Biochemist: The target is a two-component transcriptional regulator of the winged helix family, from Chroococcales, possibly a single domain of it.

Target sequence: MTTRQLFVKNNPIPLTMKEFELLKYLMSHPQKVLSREKILENVWGEGFQGESNVIEVYIRYLRIKIENEDHKRLIHTVRGVGYVLREG

Starting nanobody, numbered sequentially: QVQLQESGGGLVQAGGSLRLSCAASGSEFIFNAMGWYRQAPGKLRELVAAIQSDGSTTYADSVKGRFTISRDNAKNTVYLQMNSLKAEDTAVYYCNANLSFAIIRLGYWGQGTQVTVSS

Structure prediction before any mutation:
């Protein structure tokens, strides 16, 4: 079985499966704005019937783990559209 | 989900050759780095060879001149051609693949394939 790990500044950081899937999806499309609908479909699956704010919850979880107080944001909100992974 | 499938290991006489392959499936992206590590019984896992998406390579001193790493980005596959094998090369060989962005790195490891070099 393939194992997987996240490192931030070379330190291992534990993620849940869903956090990992969300981060992987963002990292697969760096510097591209991904719509909330695309994120739901690709991370939670087509036909997802749960609360649509689930994305915002998991984006917050990721930000806590990969962005720290003295750093730049990596996951940026594009109001009314979605999110983008970029530096600066 | 990303899966790494190693193949090509086995038993070979000293002086012989093997070619390892590791295919990544479940991925729509190209890994920034792919490579091979090995672990012999009672020893720590050590880097054997790594290759970046731009083709640049790194080798452990113990394998330089004998092993060649290559990758096929279209197939998301990394290869290790192992020539002039020695008993010291006996180990489990693990495929490793990494996706990186800024300070973030997602690393994946295969389950390993046994290489045994008989004297």
């Amino acid at each position: 079985m393939t194992t997987r790990q996240l490192f931030v500044k070379n330190n291992p950081i534990p993620l849940t499966m869903k956090e990992f899937e969300l981060l992987k999806y963002l990292m697969s499309h760096p510097q591209k704005v991904l719509s909330r609908e695309k994120i739901l479909e690709n991370v939670w699956g087509e036909g997802f019937q749960g609360e649509s704010n689930v994305i915002e919850v998991y984006i917050r979880y990721l930000r806590i783990k990969i962005e720290n107080e003295d750093h730049k944001r990596l996951i940026h909100t594009v109001r009314g559209v979605g999110y983008v992974l970029r530096e600066g | 989900q990303v899966q790494l499938q190693e193949s090509g290991g086995g038993l070979v006489q000293a002086g012989g050759s093997l070619r390892l392959s590791c295919a990544a499936s479940g991925s729509e992206f190209i890994f920034n780095a792919m490579g091979w590590y090995r672990q012999a019984p009672g020893k720590l896992r050590e880097l054997v060879a790594a290759i970046q998406s731009d083709g640049s390579t790194t080798y452990a001193d113990s394998v330089k001149g004998r092993f060649t790493i290559s990758r096929d980005n279209a197939k998301n596959t990394v290869y290790l051609q192992m020539n002039s094998l020695k008993a010291e090369d006996t180990a489990v060989y693990y495929c490793n693949a990494n996706l990186s962005f800024a300070i973030i790195r997602l690393g994946y490891w295969g389950q390993g394939t046994q290489v045994t070099v008989s004297s």

Structural biologist: Every structure and outcome here is computed, with no input from binding measurements.

Biochemist: The first mutant combines L99I, I103L and L106M in the binder's CDR3. What do the original residues touch?

Structural biologist: Leu99 meets the target's Met27, Ile103 its Val8 and Lys9, and Leu106 its Leu6, Phe20, Lys24 and Met27. The predicted effect is neutral. Ile99 only grazes Met27, Leu103 loses Val8, and Met106 adds Leu23. These hydrophobic swaps may offset one another, and the starting design remains the current lead.

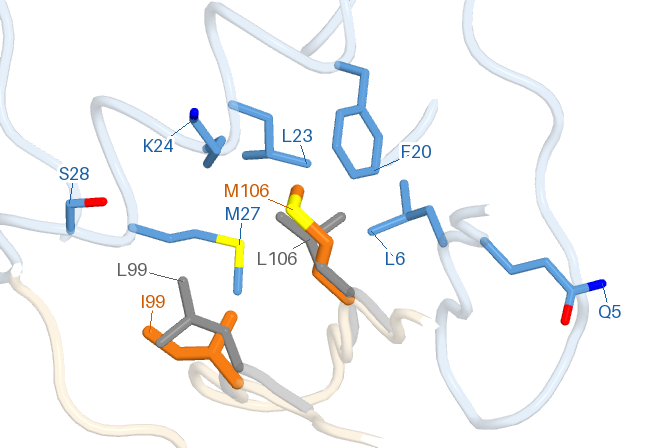
L106M and L99I near target Phe20, Leu23 and Met27, with old side chains gray, new ones orange and target residues blue. Only one of the repeated predictions is pictured each time, with dashes for its possible hydrogen bonds; the text counts only contacts that most of the models share.

Biochemist: What about F29K, in CDR1?

Structural biologist: Phe29 rests against the target's Lys24 and Ser28. The mutant ranks level with the current lead. Lys29 keeps only Ser28, while binder Leu106 gains target Leu23 and binder Leu99 loses target Met27. The aromatic ring appears dispensable.

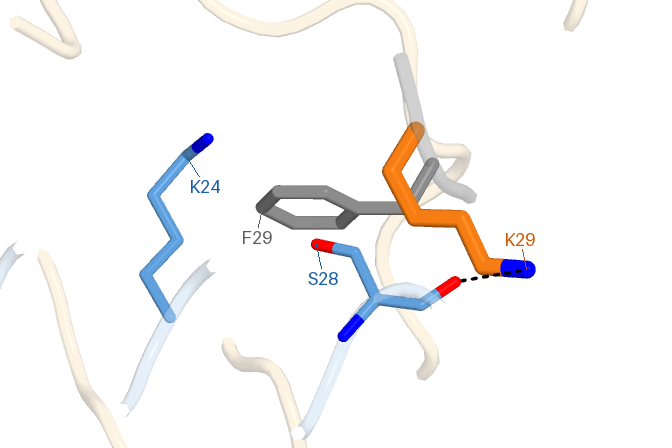
F29K beside target Lys24 and Ser28.

Biochemist: L106S puts a small polar side chain into CDR3.

Structural biologist: It replaces the leucine lying among the target's Leu6, Phe20, Lys24 and Met27. The predicted effect is strongly negative, and no reliable binding arrangement emerges. Serine probably leaves this hydrophobic patch unfilled.

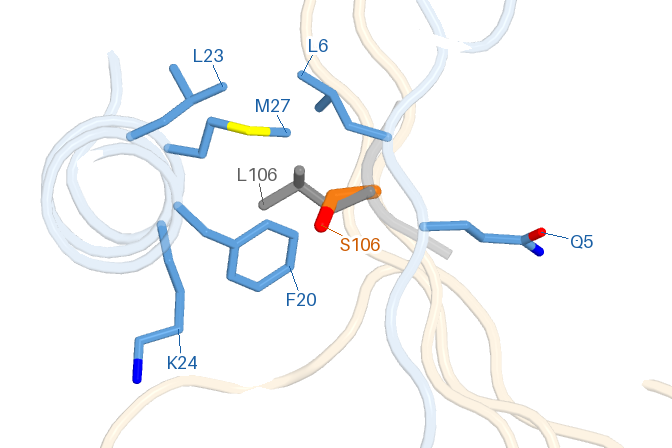
L106S with target Leu6, Phe20, Lys24 and Met27.

Biochemist: And F101W, also in CDR3?

Structural biologist: Phe101 touches the target's Pro30, Leu85, Arg86 and Glu87. The ranking hardly moves. Tryptophan keeps these and adds Leu74, but binder Ile104 loses target Ile66. There seems to be room for the larger ring, without a net benefit.

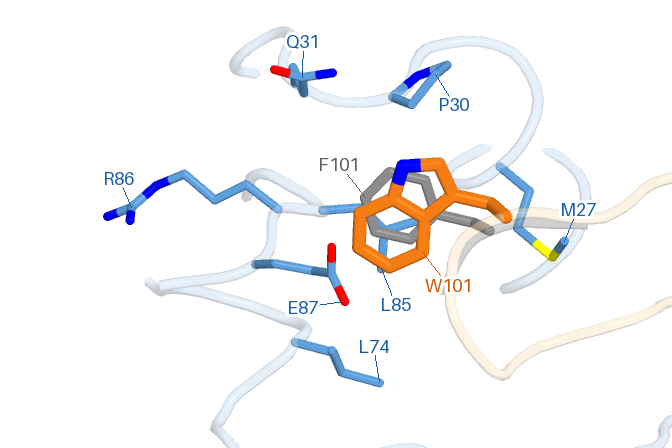
F101W among target Pro30, Leu74, Leu85, Arg86 and Glu87.

Biochemist: How does L106F fare?

Structural biologist: Leu106 sits between Leu6 on a target strand and Phe20, Lys24 and Met27 on a helix. This mutant ranks lower. Phenylalanine reaches the same residues, while binder Tyr108 loses target Phe20. The contacts alone don't explain the drop, though a rigid ring may fit this space poorly.

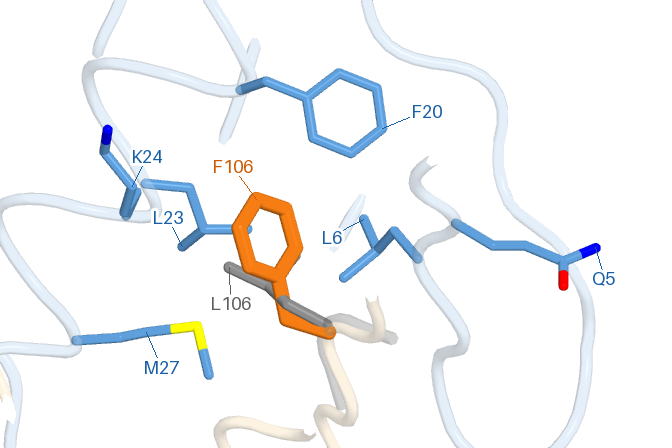
L106F with target Leu6, Phe20, Lys24 and Met27.

Biochemist: Next come G26R and F29L in CDR1, with G107N in CDR3.

Structural biologist: Gly26 just brushes the target's Lys24, Phe29 touches Lys24 and Ser28, and Gly107 makes a backbone hydrogen bond with Gln5. Together they have no clear predicted effect. Leu29 preserves the old contacts. Asn107 adds a hydrogen bond to Gln5 and contact with Phe7, and binder Trp109 also bonds to Gln5. However, Arg26 brings positive charge close to Lys24, which may cancel those gains.

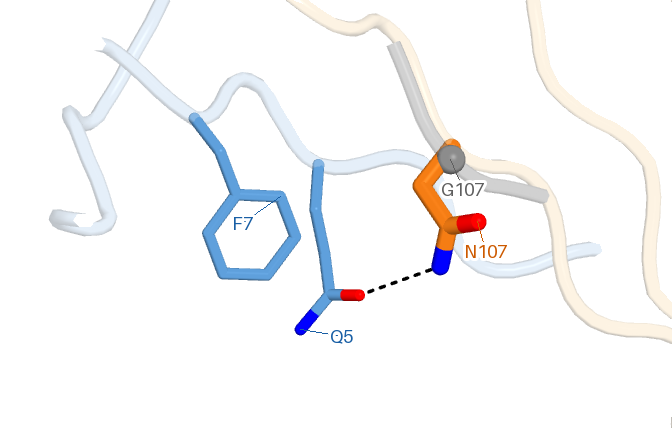
G107N beside target Gln5 and Phe7.

Biochemist: What happens with Y108N, at the end of CDR3?

Structural biologist: Tyr108 lies against the target's Thr2, Arg4 and Phe20. The mutant ranks far lower, and the complex can no longer be modelled with confidence. Asparagine probably cannot replace the broad surface of the ring.

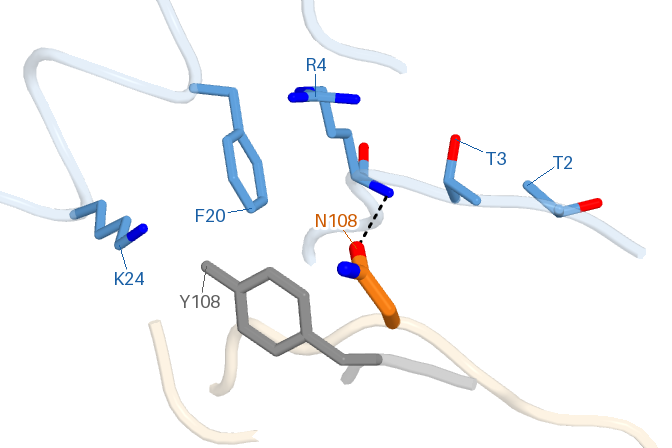
Y108N with target Thr2, Arg4 and Phe20.

Biochemist: Suppose L99I, L106Y and Y108E come together.

Structural biologist: Leu99 touches the target's Met27, Leu106 the patch around Leu6 and Phe20, and Tyr108 the trio of Thr2, Arg4 and Phe20. Here the predicted effect is strongly negative. Ile99 keeps Met27, but Tyr106 loses Leu6, and Glu108 trades the ring's contacts for a salt bridge with Lys24. Binder Leu4 also loses its backbone bond to target Thr2. The new charge pair apparently cannot make up for the lost packing, though no single edit can be blamed.

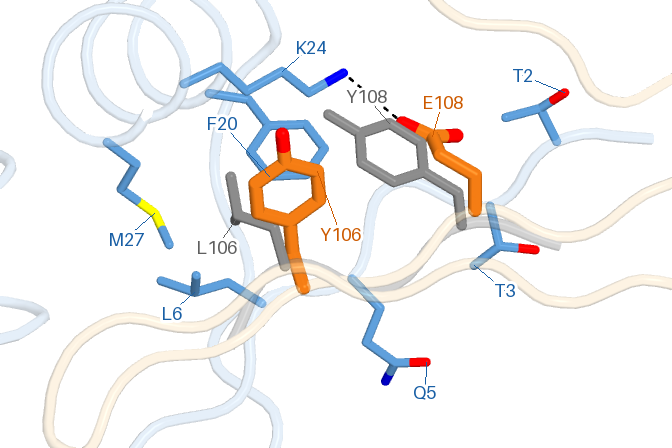
L106Y and Y108E near target Thr2, Leu6, Phe20 and Lys24.

Biochemist: What does I103T do?

Structural biologist: Ile103 contacts the target's Val8 and Lys9, pairing backbones with Lys9. The mutant ranks about the same as the current lead. Threonine loses Val8 but retains the Lys9 interactions, and binder Gln1 gains a hydrogen bond to target Glu21. Isoleucine's side chain seems to contribute little here.

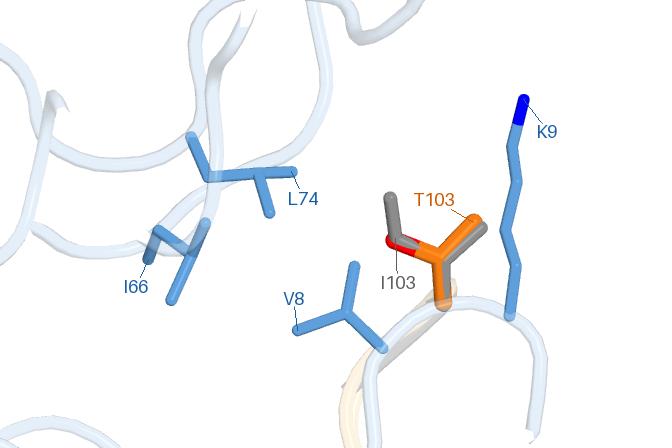
I103T near target Val8 and Lys9.

Biochemist: And I103Y, at the same position?

Structural biologist: Again the edit replaces the isoleucine beside the target's Val8 and Lys9. The predicted effect is positive, and this becomes the current lead. Tyrosine keeps those contacts, extends to Ile66, His71, Lys72 and Leu74, and hydrogen-bonds to the backbone of Lys72. Binder Phe101 and Ala102 also gain target Leu74. The long ring with its polar tip likely reaches a surface that isoleucine, leucine and threonine fall short of.

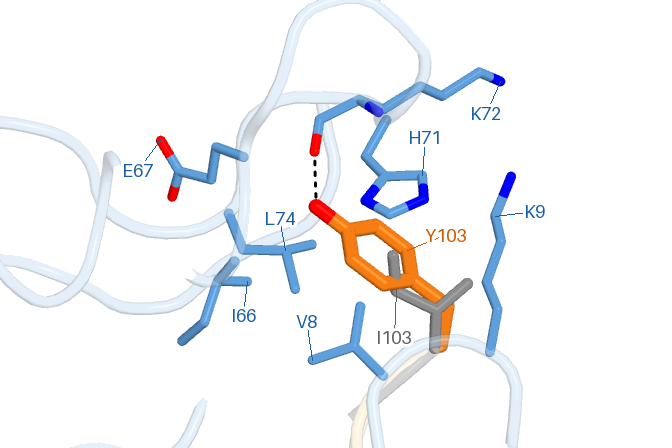
I103Y among target Val8, Lys9, Ile66, His71, Lys72 and Leu74.

Biochemist: With Tyr103 carried forward, what about its neighbor, A102G?

Structural biologist: Ala102 touches the target's Leu74 and Glu87. The ranking is essentially unchanged. Glycine retains only a faint contact with Glu87, while binder Phe101 gains target Gln31 and binder Ile104 gains target Leu23. The methyl group looks optional, so the current lead stands.

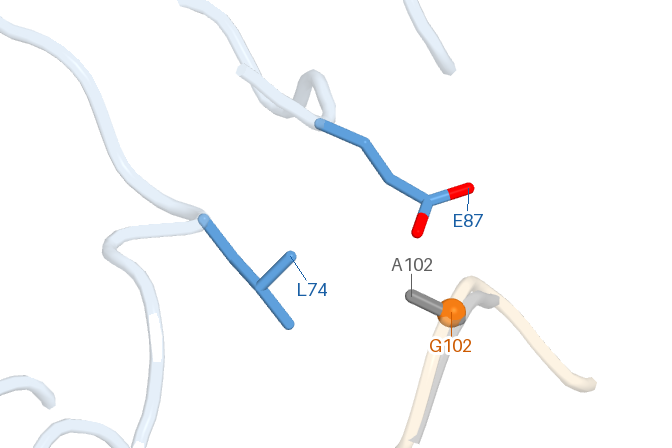
A102G beside target Leu74 and Glu87.

Biochemist: How does L106M behave as a single edit?

Structural biologist: Leu106 still meets the target's Leu6, Phe20, Lys24 and Met27. Its replacement has a neutral predicted effect. Methionine exchanges Leu6 for Leu23, and binder Tyr108 loses target Phe20. A flexible hydrophobic chain can presumably adapt to the space about as well as leucine.

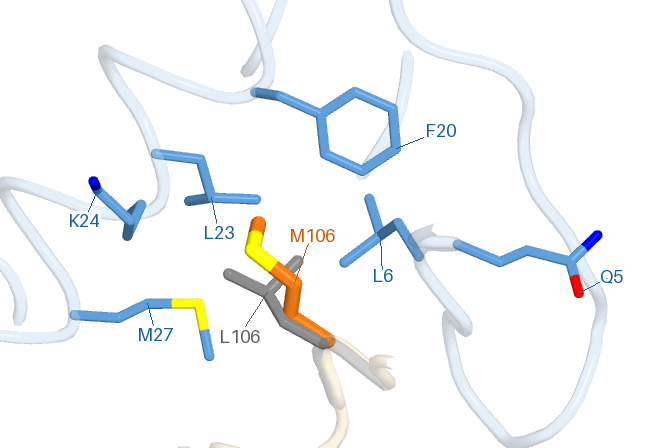
L106M with target Leu6, Phe20, Leu23, Lys24 and Met27.

Biochemist: Then there is I104L, in the middle of CDR3.

Structural biologist: Ile104 nestles among the target's Val8, Met27, Ile66 and Leu74. This mutant ranks neither higher nor lower. Leucine loses Val8 and keeps the rest, suggesting that this hydrophobic cluster accepts either shape.

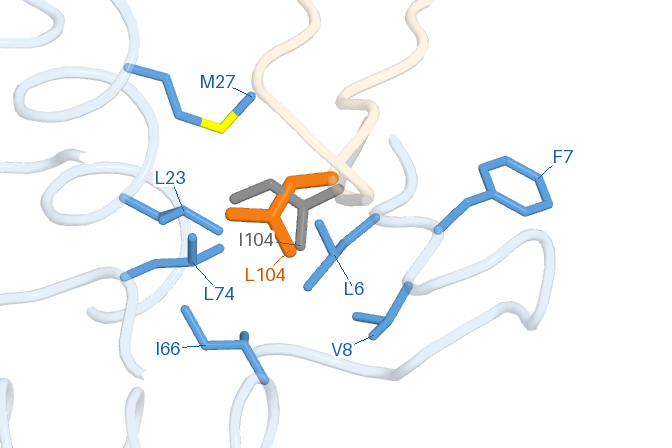
I104L among target Val8, Met27, Ile66 and Leu74.

Biochemist: What about combining L99I, I104P and L106F?

Structural biologist: All the original residues touch the target's Met27, with Ile104 also reaching Val8, Ile66 and Leu74, and Leu106 reaching Leu6, Phe20 and Lys24. The mutant ranks far lower and has no dependable placement on the target. L106F is already unfavorable alone in the starting design. Proline may also distort the backbone between binder Tyr103 and Arg105, which pair with target Lys9 and Phe7, but its share is not isolated.

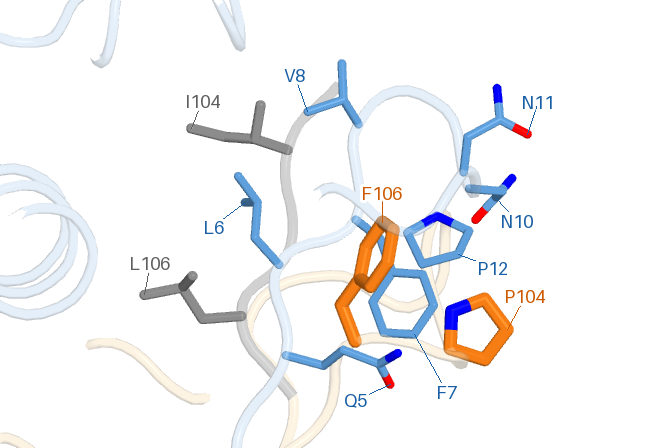
L106F and I104P laid onto the earlier design's pose, near target Leu6, Phe7 and Val8.

Biochemist: L106I changes only the branching of the side chain.

Structural biologist: Yes, at the leucine facing the target's Leu6, Phe20, Lys24 and Met27. It ranks higher and becomes the current lead. Isoleucine exchanges Leu6 for Leu23, and binder Tyr108 loses target Phe20. Methionine makes the same changes without a benefit, so the contacts don't explain the gain. Branching next to the backbone favors strand geometry, which may steady this part of CDR3.

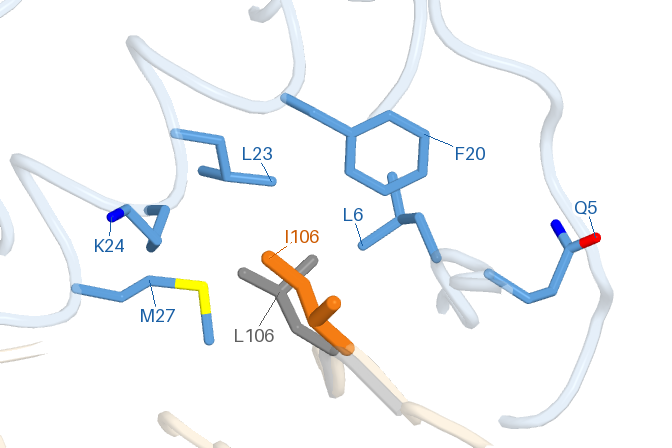
L106I with target Leu6, Phe20, Leu23, Lys24 and Met27.

Biochemist: Keeping Tyr103 and Ile106, what do F29V and A33V in CDR1 do together with G107V?

Structural biologist: Phe29 touches the target's Lys24 and Ser28, Ala33 has no lasting target contact, and Gly107 pairs backbones with Gln5. The predicted effect is positive, so all three edits enter the current lead. Val29 keeps only Ser28, Val33 still makes no steady contact, and Val107 adds Phe7. Binder Ser27 now touches and hydrogen-bonds to target Lys24, and binder Val2 gains a backbone bond to target Arg4. A smaller residue at 29 may let CDR1 settle closer, and valine may stiffen the strand at 107, but the credit belongs to the combination.

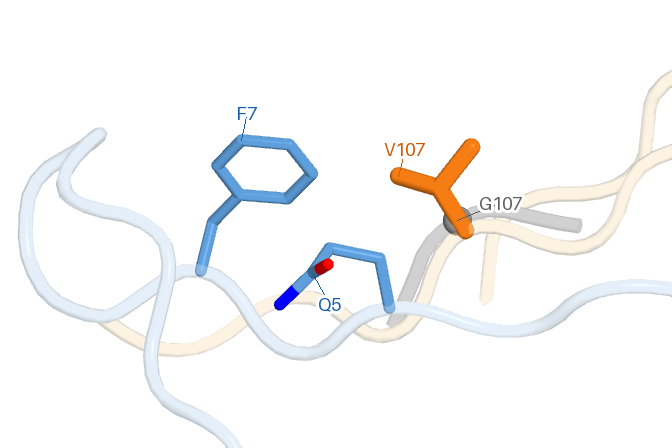
G107V beside target Gln5 and Phe7.

Biochemist: What does V107A do from there?

Structural biologist: Val107 bonds to the backbone of the target's Gln5 and leans on Phe7. The predicted effect is negligible, so valine stays. Alanine keeps both interactions, although binder Arg105 loses a hydrogen bond to target Asn10. Valine's branching therefore seems unnecessary at this position.

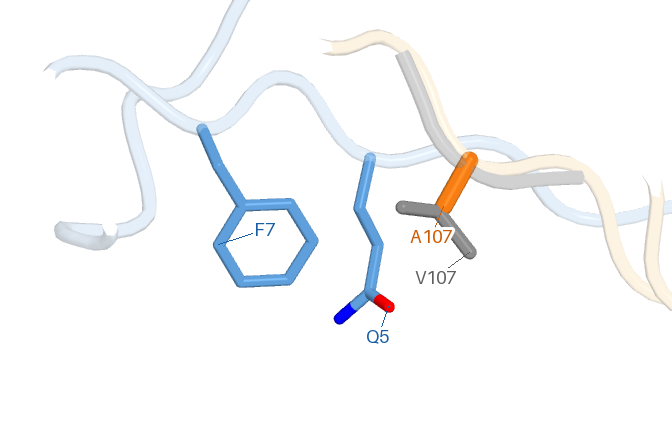
V107A beside target Gln5 and Phe7.

Biochemist: Which design is best overall?

Structural biologist: The one carrying F29V, A33V, I103Y, L106I and G107V. It ranks far higher than the starting design, and its interface is predicted with confidence.

Final sequence: QVQLQESGGGLVQAGGSLRLSCAASGSEVIFNVMGWYRQAPGKLRELVAAIQSDGSTTYADSVKGRFTISRDNAKNTVYLQMNSLKAEDTAVYYCNANLSFAYIRIVYWGQGTQVTVSS

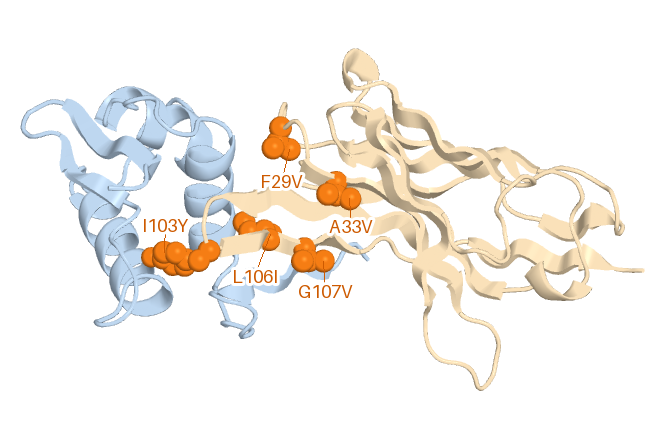
The final complex, with the target pale blue, the binder pale orange and side chains that differ from the start as orange spheres.

Biochemist: So what does this target want from a binder?

Structural biologist: The predictions favor a CDR3 that runs alongside the target's N-terminal strand, with binder positions 103, 105, 107 and framework 109 pairing backbones with target Lys9, Phe7, Gln5 and Thr3.

Among binder side chains, they favor tyrosine at 103, reaching toward target His71, Lys72 and Leu74. Position 106 suits a nonaromatic hydrophobic residue, best of all isoleucine among those tried, against target Phe20, Leu23 and Met27. Isoleucine or leucine serves at 104, and tyrosine is worth keeping at 108, beside target Thr2 and Arg4. Position 101 accepts phenylalanine or tryptophan, while 29, 102 and 107 are fairly tolerant.

They disfavor serine or an aromatic ring at 106, short polar replacements for Tyr108, even one offering a salt bridge, and, less certainly, proline within the paired strand.